Student: Which surface does the nanobody cover on this DALR anticodon-binding domain-containing protein from Oenococcus oeni?

Target: TGVTFVDEEACPIVSRLSAYPEMIKRAWQLREPSIVAKYLLSLARDFNSYYAHTKILVNNEKMQSRLSLVQGVCSVLKSGLNLLGVSAPNQM

Starting nanobody: QVQLQESGGGLVQPGGSLRLSCAASGDISSIFRVGWYRQSPGKQRELVATINILGFAYHVYSVKGRFTISRENAKNAWYLQMNSLKPEDTGVYYCHAELMDGEESWGQGTQVTVSS

Structure prediction before any mutation:
């Protein structure tokens, strides 16, 4: 068929992930680590909504892109949390 | 803080076109993503399209190929070009901005009516 296998429900997450480096740059310039925290919360909420409505492990043509998305989300969450730990180590 | 003002709505026949505009004022540099949403009577507000600060655009399936979101940096304005309009596109269209710090701003909405 001529149908594309784009995962439309992932697009808001892809949009947010693509801007992660720019978000970090601006958080650093403004010296506001809360921007990082709020971004990560928004990403987590976007992913939770996606996960609740998407069968990620269904073996179809979209499974690889969905797994890559999950990996991207996990990588950004890990990176951002690490940066926040560096920014406020004494409050732990 | 960001203020948003929509314009360009109106009454149009099926198959017609409209161009919605969203003018932003205030702390424009804090905008992370702009979107257009619409709300039909008795229904929940739904996403139509978004564009982020890098120009990554996304359109929902029901409007893909007919609607195009865009940004004009020189005017601090975002647009929704709506072609091949259908009666099901009728609703109030809202401009939405998500800021870098997680805050959101909404416009007041502009009515789009597609009827013969």
């Amino acid at each position: 068929t001529g149908v594309t296998f784009v995962d439309e429900e992932a697009c808001p997450i892809v949009s947010r992930l693509s801007a992660y480096p720019e978000m970090i740059k601006r958080a650093w310039q403004l010296r506001e680590p809360s921007i990082v925290a709020k971004y990560l919360l928004s990403l987590a909420r976007d992913f939770n909504s996606y996960y609740a409505h998407t069968k990620i492990l269904v073996n179809n043509e979209k499974m690889q892109s969905r797994l890559s998305l999950v990996q991207g989300v996990c990588s950004v969450l890990k990176s951002g949390l690490n940066l926040l730990g560096v920014s406020a180590p004494n409050q732990m | 803080q960001v203020q948003l003002q929509e314009s360009g709505g109106g009454l149009v026949q099926p198959g017609g076109s409209l161009r919605l505009s969203c003018a932003a004022s205030g702390d424009i540099s804090s905008i992370f993503r702009v979107g257009w949403y619409r709300q039909s009577p008795g229904k929940q507000r739904e996403l139509v399209a978004t564009i982020n600060i890098l120009g990554f655009a996304y359109h929902v399936y029901s409007v893909k190929g007919r609607f195009t979101i865009s940004r004009e940096n020189a005017k601090n304005a975002w647009y929704l070009q709506m072609n091949s309009l259908k009666p099901e596109d009728t609703g109030v269209y809202y401009c939405h901005a998500e800021l870098m710090d997680g805050e959101e701003s909404w416009g007041q909405g502009t009515q789009v009516t597609v009827s013969s």

Tutor: A mostly helical face, where the target's small S15, S18 and A19 lie among charged E8, R16, E22 and R26. Numbering is sequential along each chain, with no antibody scheme. All structures and binding changes here are computed, and none is confirmed by measurement.

Student: The first round is N52V in the binder's CDR2. The asparagine hydrogen-bonds to target S15, including its backbone, and S18. What happens?

Tutor: Predicted binding is weaker, with no reliable pose, so the starting design remains the current lead. Valine's side chain cannot make those hydrogen bonds, which probably explains the loss.

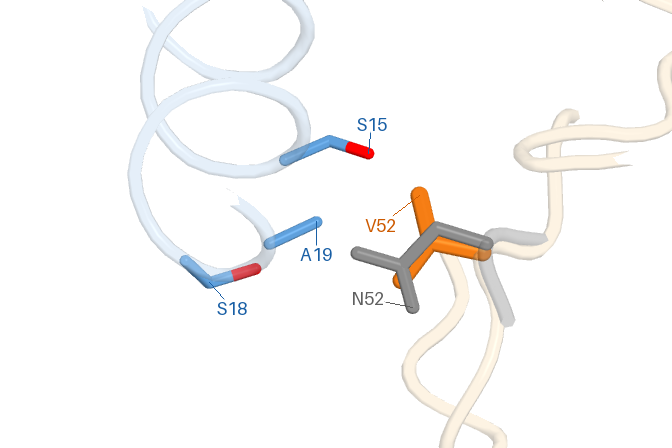
N52V beside target S15, S18 and A19, with the old side chain gray, the new orange and target residues blue. The close-ups each come from a single predicted structure, whose polar contacts are dashed; some don't hold up in repeat predictions, and the text doesn't count them.

Student: Next come F56H, Y58F and G102T. In CDR2, F56 rests on target V14 and S15, and Y58 on E8 and C11. CDR3's G102 has no steady partner.

Tutor: The trio binds more weakly in the prediction. Its placement is uncertain, and no single replacement can be blamed.

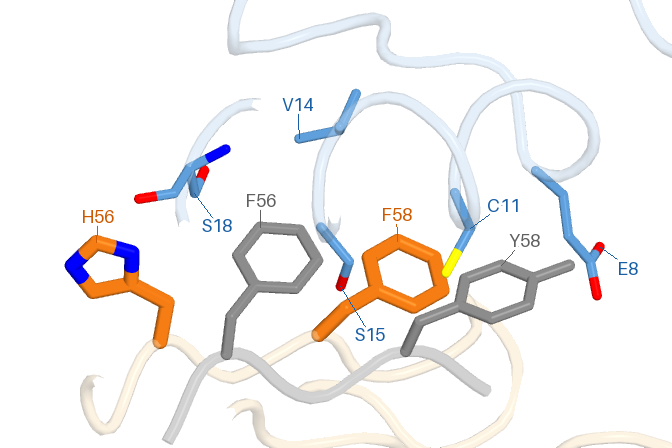
Y58F and F56H near target E8, C11, V14 and S15.

Student: And F56H alone, at that V14 and S15 contact?

Tutor: Predicted binding is again weaker. No clear pose emerges, but the smaller, more polar ring plausibly covers the target's valine less well.

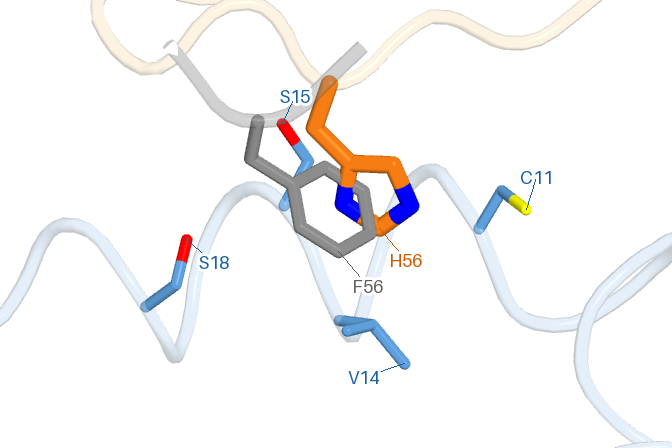
F56H near target V14, S15 and S18.

Student: What about S29K with L54F? CDR1's S29 makes a backbone hydrogen bond to target R26, while CDR2's L54 grazes S18 and A19.

Tutor: They weaken predicted binding. Lysine might repel R26, or phenylalanine might crowd the helix, but there is no dependable structure to tell.

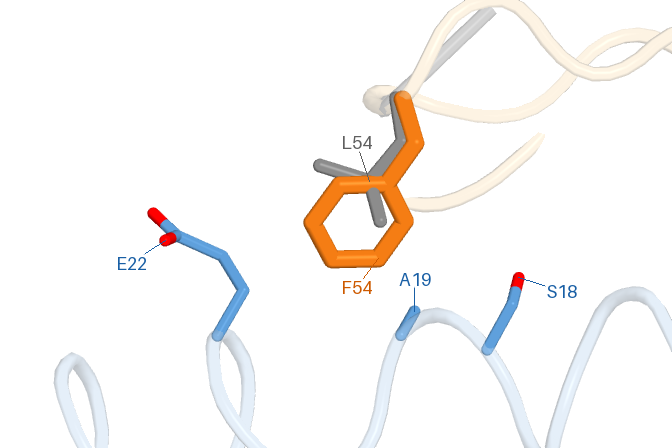
L54F beside target S18, A19 and E22.

Student: Now Y58F with M100F? Y58 lies against target E8 and C11, and CDR3's M100 against R26.

Tutor: Predicted binding is stronger, and this becomes the current lead. F58 keeps the same partners, suggesting the hydroxyl is dispensable. F100 reaches target M23 as well as R26. That added nonpolar contact may help, though neither replacement is tested alone.

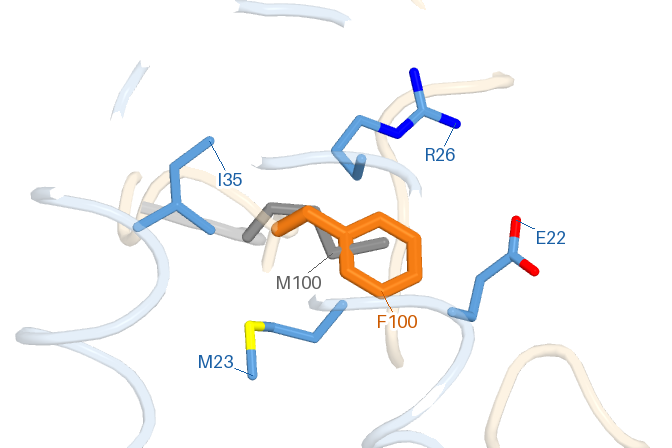
M100F among target E22, M23, R26 and I35.

Student: On that lead, N52F and L54K change the hydrogen bonder at target S15 and S18 and the leucine skimming S18 and A19.

Tutor: Binding is predicted to be much weaker, with the pose unresolved. Like valine, phenylalanine lacks asparagine's polar amide, a likely cost, although the lysine may contribute.

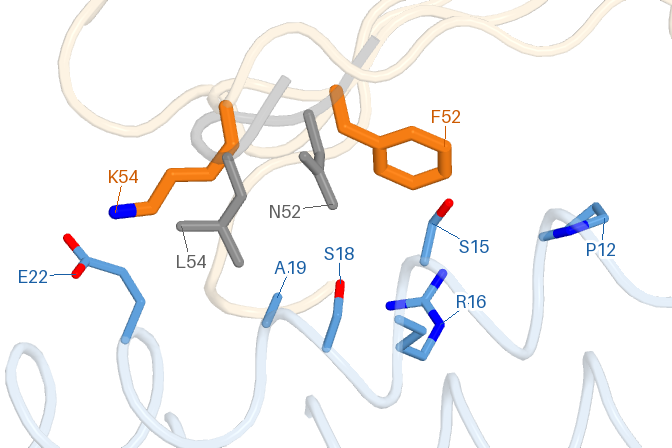
N52F and L54K near target S15, S18, A19 and E22.

Student: How about S30Y, F32L and E98D? In CDR1, S30 brushes target R26 and F32 covers R16 and A19. CDR3's E98 forms a salt bridge with R16.

Tutor: The result is far weaker predicted binding and no settled pose. A smaller hydrophobe and a shorter acid could both loosen the hold on R16.

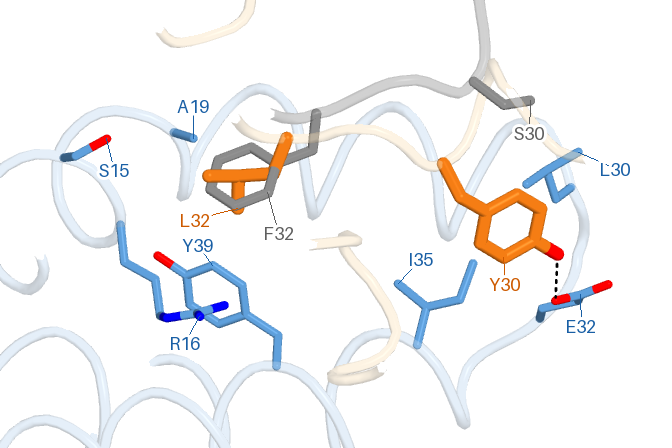
F32L and S30Y with target R16, A19, L30 and Y39.

Student: Then S29D, S30E and I53K? Both serines sit by target R26, and CDR2's I53 leans on E22.

Tutor: Modelled binding is much weaker. The charges look complementary, and without a trustworthy pose, contacts cannot explain the result.

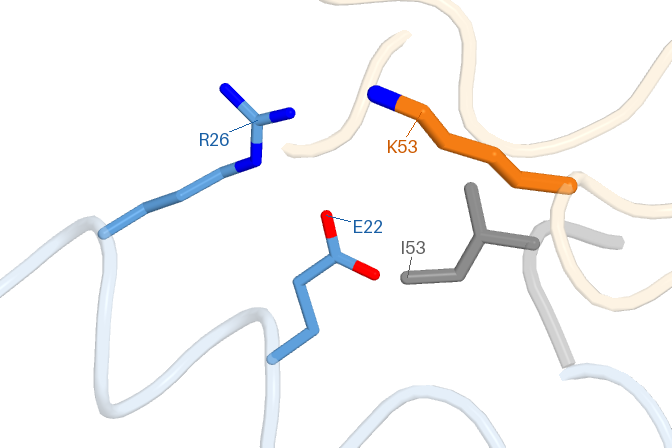
I53K near target E22 and R26.

Student: What does F32H do by itself, where phenylalanine covers target R16 and A19?

Tutor: It makes predicted binding far weaker. The new geometry is uncertain, but a nonpolar ring seems better suited to alanine's methyl group and arginine's carbon chain.

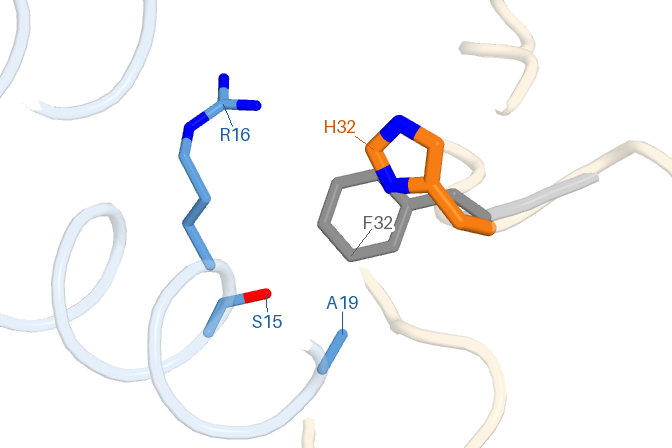
F32H beside target S15, R16 and A19.

Student: Consider V34M, I53F and F58Y. CDR1's V34 has no lasting target contact, I53 touches target E22, and F58 touches E8 and C11.

Tutor: Weaker binding is predicted, with no firm placement. Extra bulk might disturb the loops, but the restored hydroxyl cannot be judged separately.

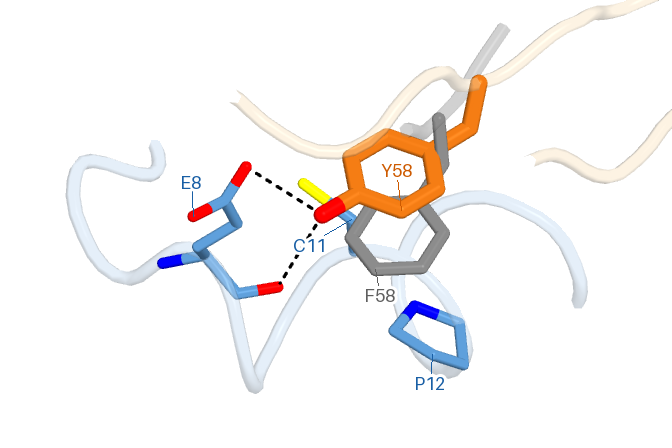
F58Y beside target E8, C11 and P12.

Student: And F56T, replacing the ring over target V14 and S15?

Tutor: Predicted binding becomes much weaker, leaving the pose undefined. Together with F56H, this suggests the patch needs a broad hydrophobic side chain.

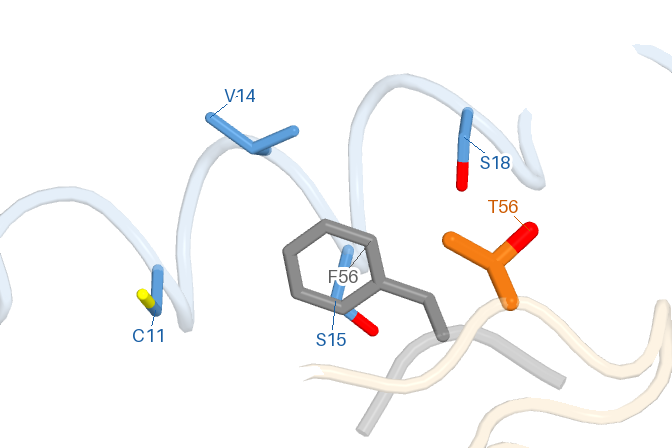
F56T near target V14, S15 and S18.

Student: Next, S30Y, F32H and E98K alter the light touch on target R26, the packing on R16 and A19, and the bridge to R16.

Tutor: This set is far weaker in predicted binding and cannot be placed reliably. F32H is already costly alone, and lysine may add repulsion from R16.

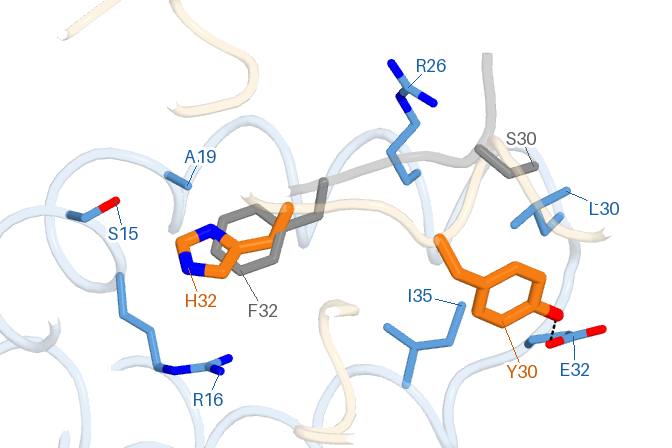
F32H and S30Y with target R16, A19, R26 and L30.

Student: What of S29Q, R33E and D101W? S29 has its backbone bond to target R26. CDR1's R33 hydrogen-bonds to target S15 and the P12 backbone, close to positively charged R16. CDR3's D101 just reaches target K38.

Tutor: Predicted binding comes out weaker, with no convincing pose. Glutamate could ease the repulsion from R16, but it cannot donate a hydrogen bond to P12. The other replacements may matter too.

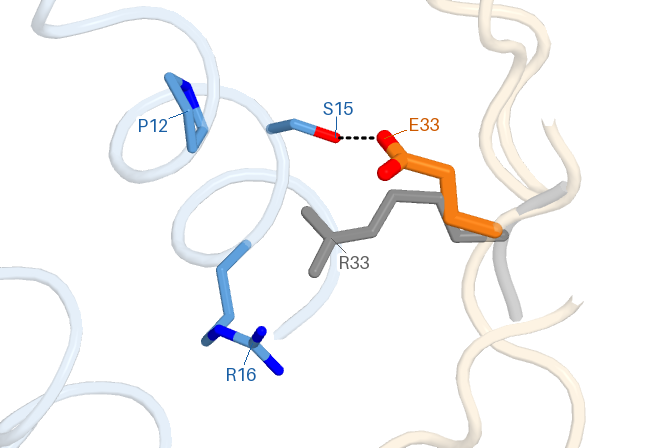
R33E beside target P12, S15 and R16.

Student: L54Q and D101Y both change marginal contacts, the former with target S18 and A19, the latter with K38. How do they fare?

Tutor: The pair gives weaker computed binding. Their new contacts are uncertain, so the cause stays open.

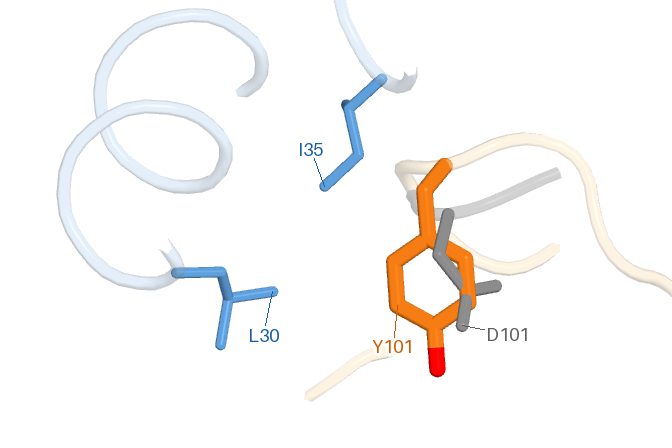
D101Y near target L30 and I35.

Student: What about S29G, F58Q and F100Y? S29 bonds to target R26, F58 lies on E8 and C11, and F100 on M23 and R26.

Tutor: Expect much weaker binding, so the current lead still carries only Y58F and M100F. With no secure pose, a floppier CDR1 and lost ring packing at 58 are just possibilities.

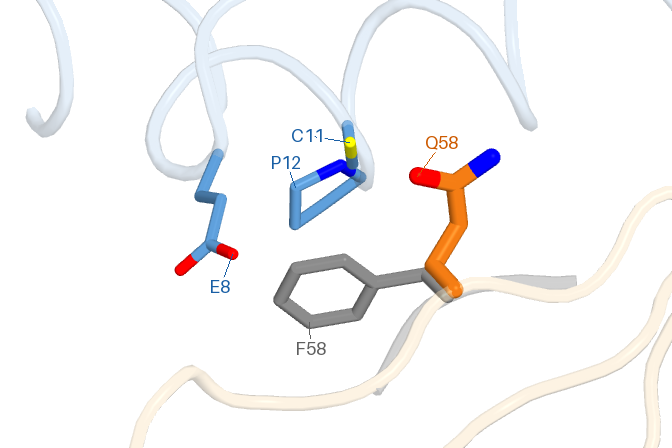
F58Q beside target E8, C11 and P12.

Student: Now L54V, F100L and G102S? L54 grazes target S18 and A19, F100 rests on M23 and R26, and G102 lacks a steady partner.

Tutor: Predicted binding is far stronger, making this the current lead. V54 settles against target S18, A19 and E22, L100 keeps M23, and S102 hydrogen-bonds to S42 and R45. Binder R33 also gains a salt bridge to target D46, and I53 reaches M23. Compact hydrophobes and a new hydroxyl may seat the loops better, but the credit belongs to the set.

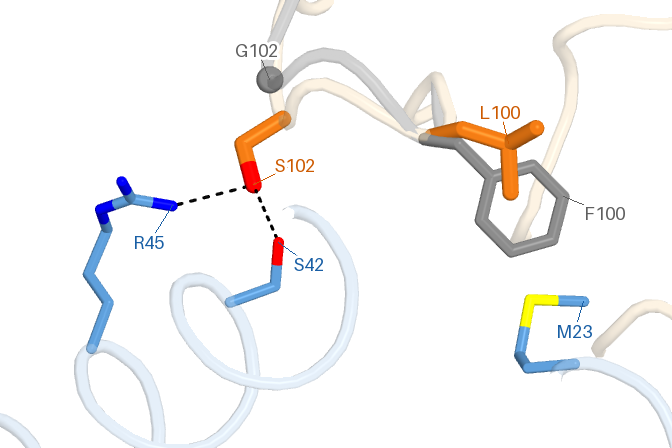
F100L and G102S with target M23, S42 and R45.

Student: And D101R? In this lead, the aspartate has no consistent target contact.

Tutor: Stronger binding is predicted, and the replacement is kept. R101 forms a salt bridge with target E32, probably helped by its length as well as its charge. Binder F32 gains target Y39, and L100 trades M23 for R26 and I35. The bridge from R33 to target D46 and the contact from I53 to M23 are lost.

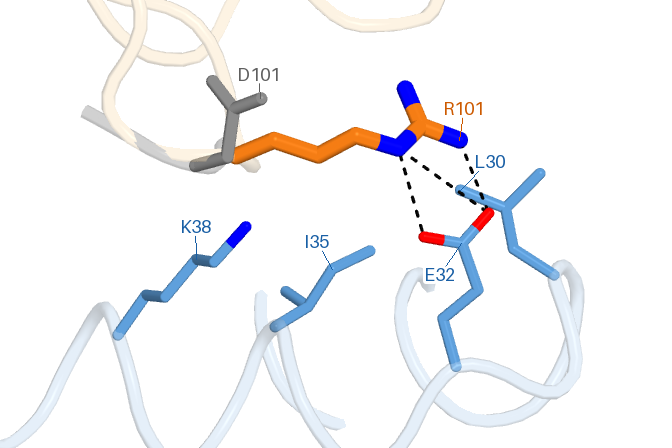
D101R among target L30, E32, I35 and K38.

Student: Which design is best overall?

Tutor: The one carrying L54V, Y58F, M100L, D101R and G102S. Its predicted binding is far stronger than the starting design's, and its interface is modelled with confidence.

Final nanobody: QVQLQESGGGLVQPGGSLRLSCAASGDISSIFRVGWYRQSPGKQRELVATINIVGFAFHVYSVKGRFTISRENAKNAWYLQMNSLKPEDTGVYYCHAELLRSEESWGQGTQVTVSS

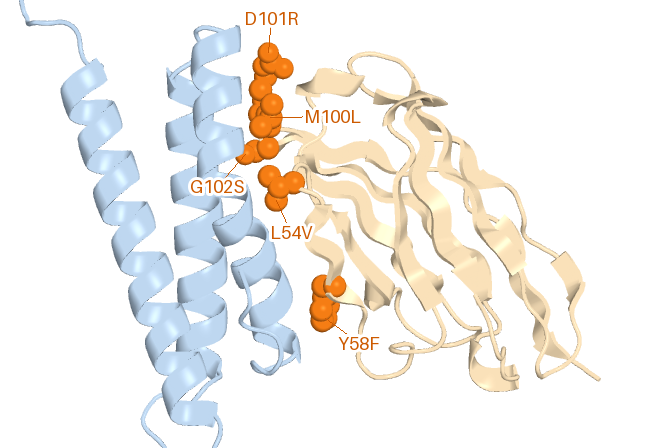
The final complex, with the target pale blue, the binder pale orange and side chains that differ from the start as orange spheres.

Student: So what does this target want from a binder?

Tutor: The predictions favor a polar center, with binder N52 and R33 hydrogen-bonding around target S15, and E98 pairing with R16. Around it they favor phenylalanine at binder 32, over target R16 and A19, and at 56, over V14. Single replacements give the clearest support for F32, N52 and F56, and for R101 reaching target E32.

Evidence from combinations favors a ring at binder 58, aliphatic side chains at 53, 54 and 100, and serine at 102, which ends up against target K38. The predictions argue against making 32 or 56 smaller and more polar, making 52 hydrophobic, or assuming that any charge placed near its opposite will help.